# Fitting a minibinder to the loops of an NlpC/P60 domain

The surface this binder covered was made mostly of loops, with a run of hydrophobic side chains and glycines flanked by charged and polar groups. It belonged to an NlpC/P60 domain-containing protein from Streptosporangiaceae.

Target sequence: MALMAEASASMKATKSALQQAKAKRAIEVATDHLGDPYVWGATGPAAFDCSGLVQFAWRKAGITLPRTTWSMISAVRKKVSLAHLKPGDLIFTDGGGHVGMYIGHDKVIAAPHTGAVVRIDSLSGYWSSGFFAAVRPEV

The binder had 68 residues, arranged as an N-terminal loop and three helices.

Starting sequence: QEFPPQFDPTEEEYRAFLRAYPEVARLIEELRRIRDRNSPEYRALRRELAELAARAFRAWRERRRRAA

Every structure and binding outcome here was predicted computationally, and none was measured in an experiment. Each mutant of the binder was compared with the reference, meaning the best design up to that point.

## The hydrophobic loop and its acidic edge

P9→F was predicted to be highly detrimental to binding, relative to the starting design. The binder's P9, just ahead of helix 1, had rested against target W40 and G41, and the mutant had no reliable placement on the target. Proline is compact and restrains the backbone, so phenylalanine may have added both unwanted bulk and flexibility.

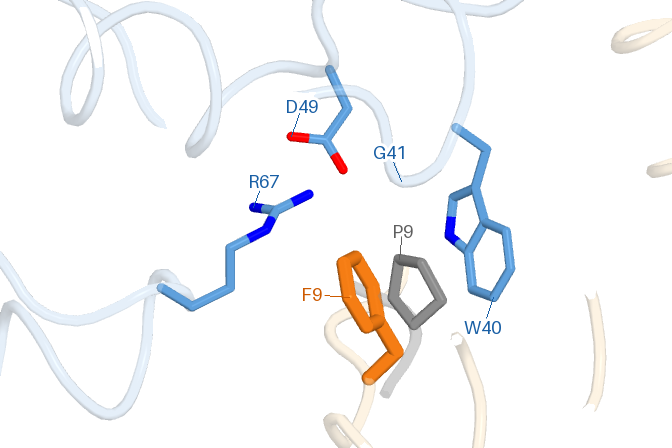
P9→F beside target W40, G41, D49 and R67, with the old side chain in gray, the new one in orange and target residues in blue. Here and below, any dashes link polar atoms that lie close in one sampled model; the text goes by what most predictions agree on, which may be fewer bonds.

Following L49→Y, the complex showed severely impaired binding in the prediction. L49, on the binder's helix 3, had lain against target P37 and V39, but with tyrosine no convincing bound arrangement emerged. A large ring tipped with a hydroxyl probably fitted this nonpolar patch less well than leucine.

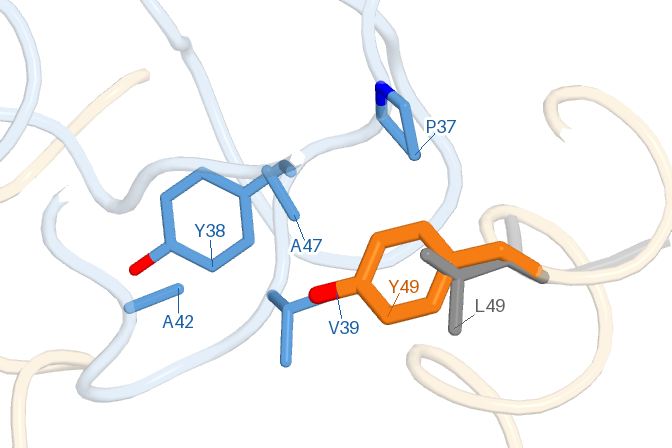
L49→Y laid onto the reference pose, near target P37, Y38 and V39.

With Q6→F + V24→F + F57→L in place, the binder was expected to bind far worse. Its loop residue Q6 had only grazed target W40, and V24 on helix 2 had only grazed target V39, whereas F57 on helix 3 had packed against target W40 and T114. Losing that ring or adding bulk elsewhere could have hurt, but the mutant's position was too uncertain to tell.

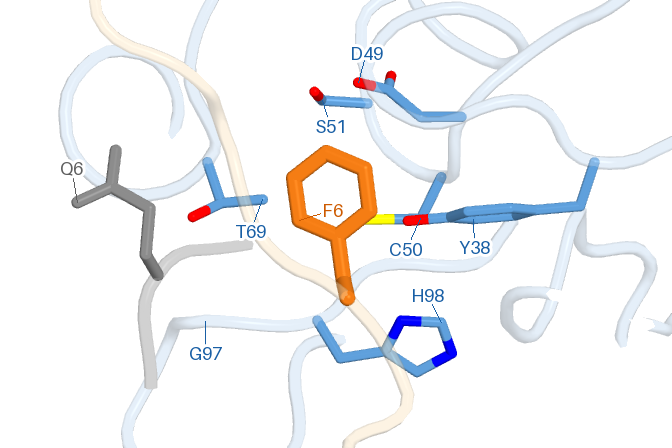
Q6→F laid onto the reference pose, near target Y38, D49, C50 and H98.

When the binder underwent R37→K, its complex was predicted to form less readily. R37, in the loop between binder helices 2 and 3, had touched and hydrogen-bonded to target H33 while forming a salt bridge with target D36. Lysine kept the bridge but bonded to the backbone of target D32 instead of H33. The binder shifted, gaining packing along helix 2 while its R46 lost hydrogen bonds to the backbone of target L34 and G35. Positive charge alone apparently could not replace arginine's broad, hydrogen-bonding tip.

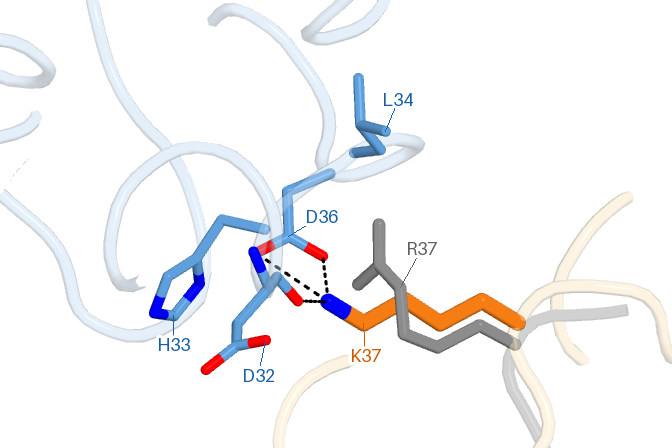
R37→K near target D32, H33 and D36, with the old binder laid onto the new pose.

P9→Y was computed to be very harmful to binding. The binder proline's fit against target W40 and G41 gave way to a poorly defined complex. Tyrosine fared like phenylalanine, which suggested that a hydroxyl did nothing to make an aromatic ring acceptable here.

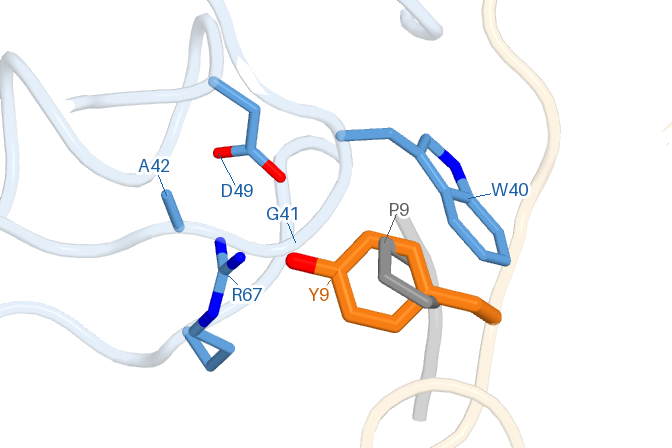
P9→Y laid onto the reference pose, near target W40, G41 and A42.

## The binder's N-terminal loop and neighbouring helices

After Q1→S + D8→E + L49→E, modelled binding fell sharply, and no dependable pose remained. Binder Q1 had scarcely reached target D94, but binder D8 had hydrogen-bonded to target S51 and T69 and paired with target R67. Lengthening D8 might have disturbed that network, while glutamate at binder position 49 would have put a charge against nonpolar target P37 and V39. The changes came together, so the blame could not be divided.

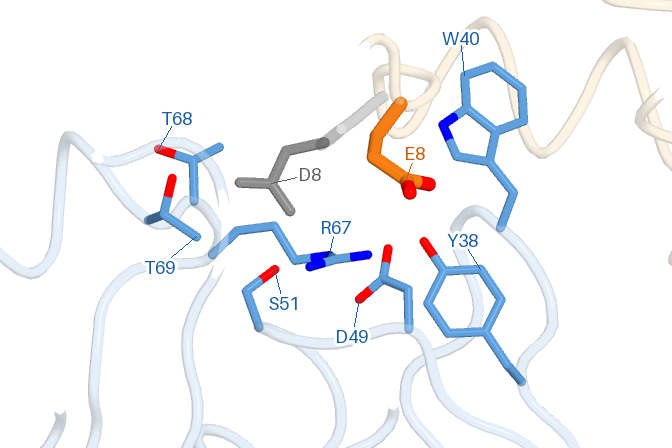
D8→E laid onto the reference pose, among target D49, S51, R67 and T69.

Carrying Y14→W + R32→P + L49→F, the binder was predicted to bind worse. Y14 on its helix 1 had covered target W40, G41 and A42, and R32 on its helix 2 had touched target P45 and bonded to the backbone of target G44. The mutant could not be placed with confidence. Proline might have distorted helix 2, or the larger rings at binder positions 14 and 49 might have crowded the interface.

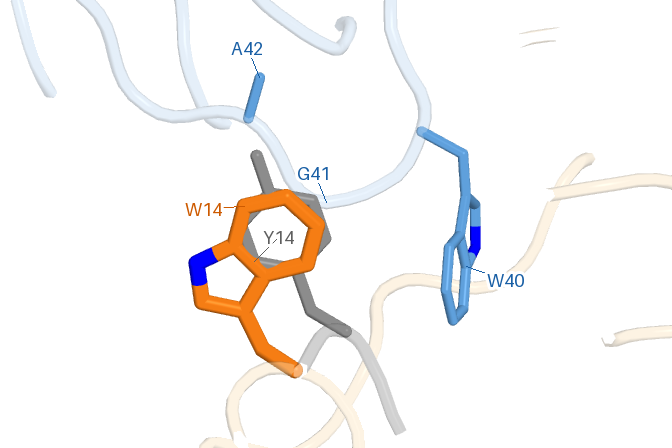
Y14→W beside target W40, G41 and A42.

Once the binder underwent F7→D, its complex was expected to form more readily, and this mutant became the reference. F7 in the binder's N-terminal loop had leaned on target G97, whereas aspartate only brushed target W40. Elsewhere, binder Y42 lost its hydrogen bond to target D36, and binder R46 lost its bond to the target G35 backbone and its packing on target P37. These contacts did not explain the gain.

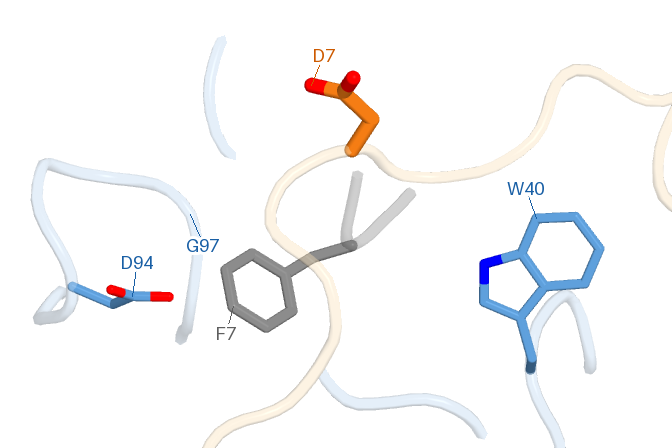
F7→D with target W40, D94 and G97.

P9→M, made with D7 now in place, was predicted to be strongly detrimental. The binder's proline had still sat against target W40 and G41, and methionine left no clear binding mode. A flexible side chain had now fared as poorly as the rings, pointing to a need for proline's small size or its backbone restraint.

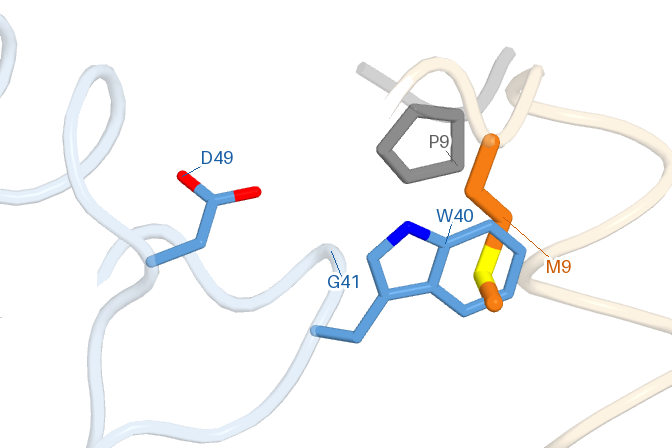
P9→M laid onto the reference pose, near target W40, G41 and D49.

## Helices 1 and 2 against the target's central loop

Following P4→I + F17→M + R32→F, computed binding was much weaker and the pose was unresolved. Binder P4 had lightly touched target H113, F17 on helix 1 had packed against target W40, and binder R32 had met target G44 and P45. The mutant gave up a loop restraint, an aromatic contact and a hydrogen-bond donor at once, any of which could have mattered.

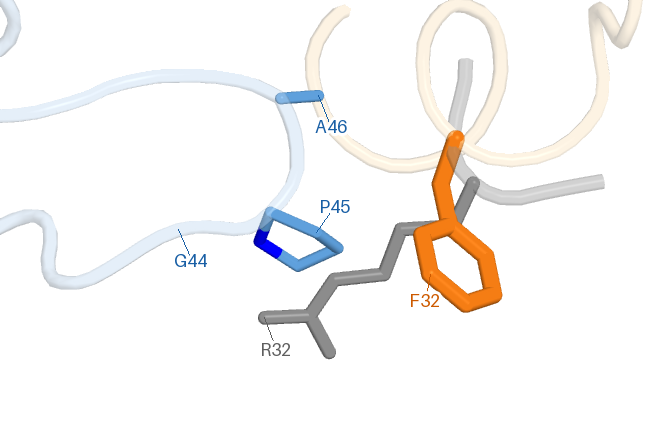
R32→F beside target G44, P45 and A46.

With E13→Y + Y14→Q + R32→Y, the binder was expected to hold the target far less well. Its E13 had only skimmed target W40, while its Y14 had lain across target W40 to A42. No trustworthy pose emerged, but plausible costs included a more polar side chain at binder position 14 and the loss of arginine's bond to the target G44 backbone.

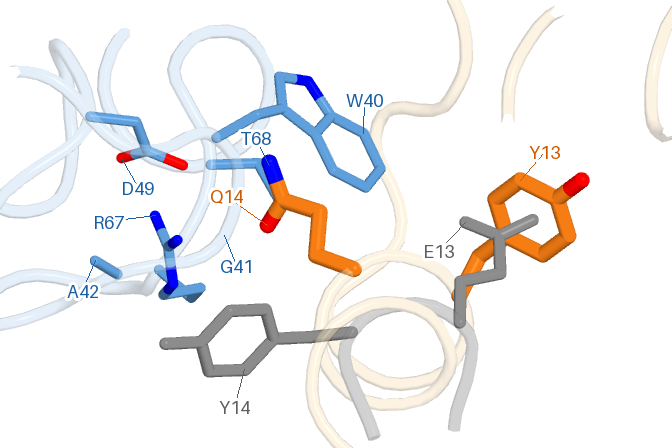
Y14→Q and E13→Y near target W40, G41, A42 and R67.

## The polar surface beside the tryptophan

When the binder underwent D8→N, the complex was predicted to form about as readily as before, and the reference stayed. Binder D8 had hydrogen-bonded to target S51 but sat near the like charge of target D49. Asparagine gave up both, kept the contacts with target T68 and the T69 backbone, and added a bond to the T69 side chain. The gains and losses may have cancelled.

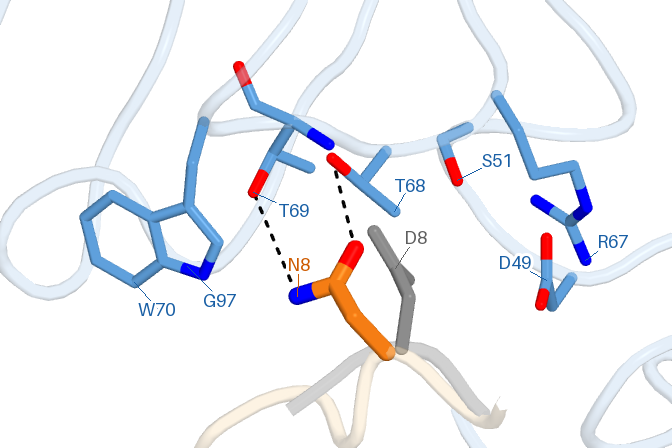
D8→N among target D49, S51, T68 and T69.

Q1→Y + F3→L + F17→W was modelled as very damaging to binding, although the mutant made new contacts. Binder Q1 had lacked a steady partner, while tyrosine bonded to target H98 and touched target P112, R119 and Y126. Binder position 3 exchanged a glancing contact with target H113 for packing on target Y126. Binder W17 stayed on target W40, bonded to its backbone and reached target V39. The contacts did not account for the loss, a reminder that a busier interface need not be a better one.

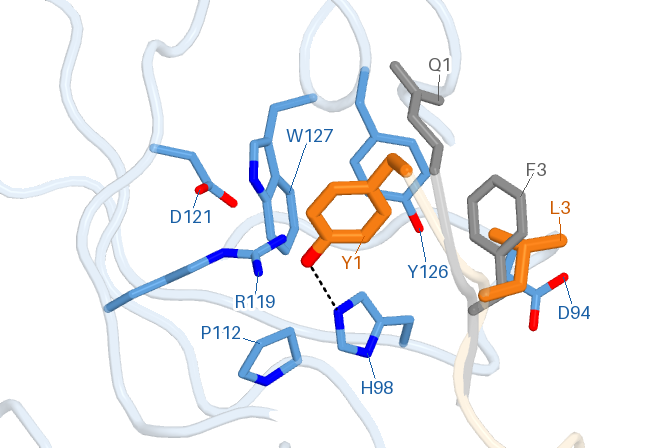
Q1→Y and F3→L near target H98, P112, R119 and Y126.

## Across the binding face

After P9→Y + R37→H + L49→M, predicted binding was greatly impaired, with no settled pose. These binder positions had contacted target W40 and G41, the edge around target D36, and target P37 and V39, respectively. P9→Y alone had been very harmful in the starting design and may have sufficed here, so little could be concluded about its companions.

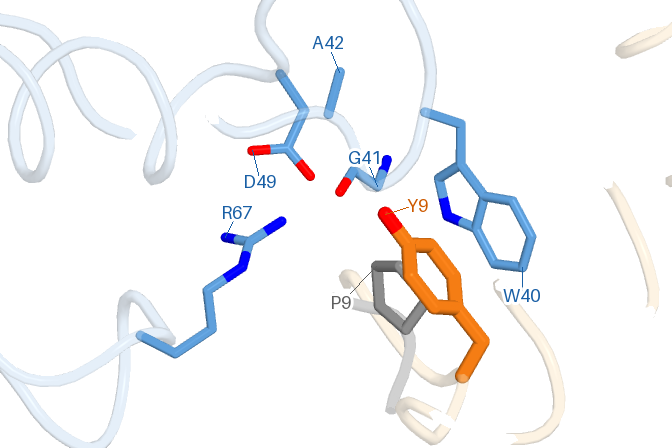
P9→Y laid onto the reference pose, with target W40, G41, D49 and R67.

With D8→N + Y14→L + A50→S in place, the binder was predicted to bind better, and all three changes entered the reference. The pose shifted, and binder N8 touched and hydrogen-bonded to target W70, leaving the site by target D49. Binder L14 kept target W40 and G41 but traded A42 for R67, while S50 on helix 3 only grazed target P37, where alanine had packed.

Binder E11 also gained target R67 and binder I28 gained target V39 and A47, though some packing was lost, including binder R37 on target H33. Since D8→N alone had been neutral, the gain probably required one or both of the other changes, perhaps by letting the binder reseat.

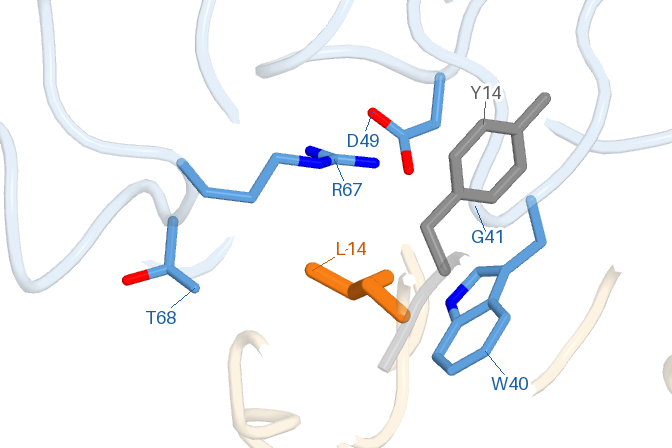
Y14→L near target W40, G41 and R67, with the old binder laid onto the new pose.

When this reference underwent Q6→R + F17→R + Y42→L, its complex was expected to form far less readily. Binder Q6 had by now been hydrogen-bonding to target D94, and Y42 on helix 3 had regained its bond to target D36. The mutant's placement was uncertain, but leucine could not supply tyrosine's hydroxyl, and arginine at binder position 17 replaced a ring against target W40 with a charge.

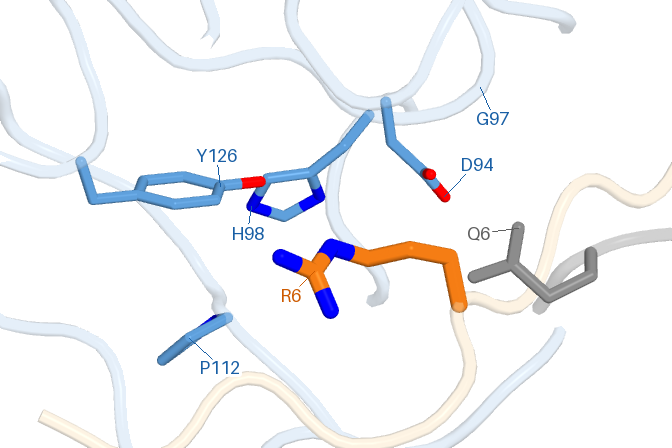
Q6→R laid onto the reference pose, near target D94, G97 and H98.

N8→R + L49→W + F57→L was predicted to be severely detrimental, leaving no credible pose. Binder N8 had engaged target W70, binder L49 had covered target P37 and V39, and binder F57 had lain against target W40. Tryptophan at binder position 49 may have been too bulky, as tyrosine had seemed, although the other changes could also have contributed.

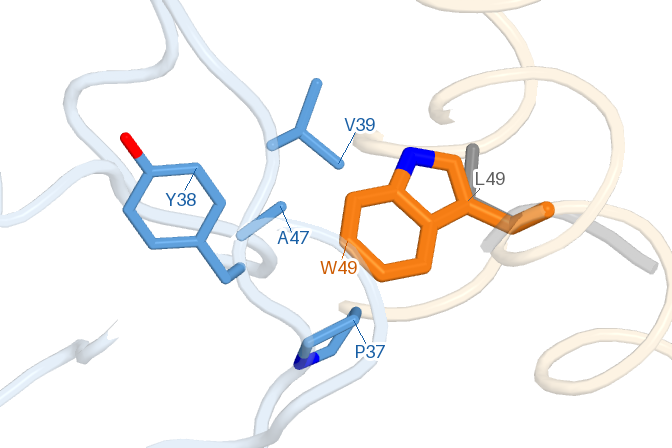
L49→W laid onto the reference pose, near target P37, Y38 and V39.

## The whole interface

The best design carried F7→D + D8→N + Y14→L + A50→S. It was predicted to bind far better than the start, with a confidently modelled interface.

Final sequence: QEFPPQDNPTEEELRAFLRAYPEVARLIEELRRIRDRNSPEYRALRRELSELAARAFRAWRERRRRAA

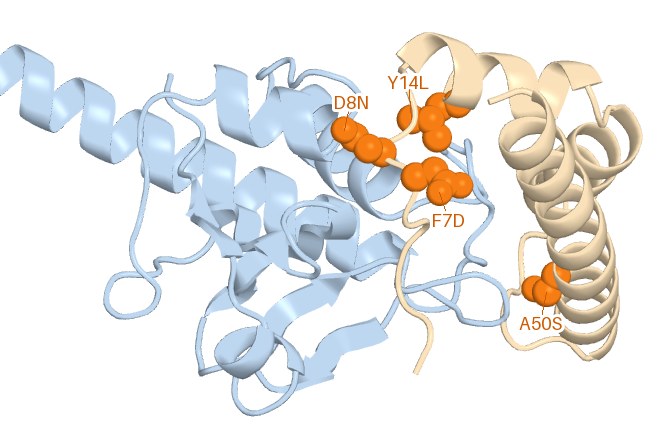
The final complex, with the target in pale blue, the binder in pale orange and side chains that differ from the start as orange spheres.

The predictions favored a binder that surrounded target W40 with nonpolar side chains, here P9, L14, F17, F57 and W60, and covered target P37 and V39 with aliphatic ones, here I28, L31, L49 and A53. Single changes gave the clearest preferences in the binder: proline over aromatics or methionine at 9, leucine over tyrosine at 49, arginine over lysine at 37, and aspartate over phenylalanine at 7. The case for the binder's F17 and F57 was less direct, because they were only changed alongside other residues.

Around that core, the favored design used polar partners, with binder R37 and Y42 on target D36, binder R46 on the target G35 backbone, binder Q6 on target D94 and binder N8 on target W70. The predictions argued against extra bulk at binder positions 9 and 49 and, more tentatively, against charges facing the hydrophobic loop or proline within helix 2. They also gave no reason to prefer a mutant simply because it touched more of the target.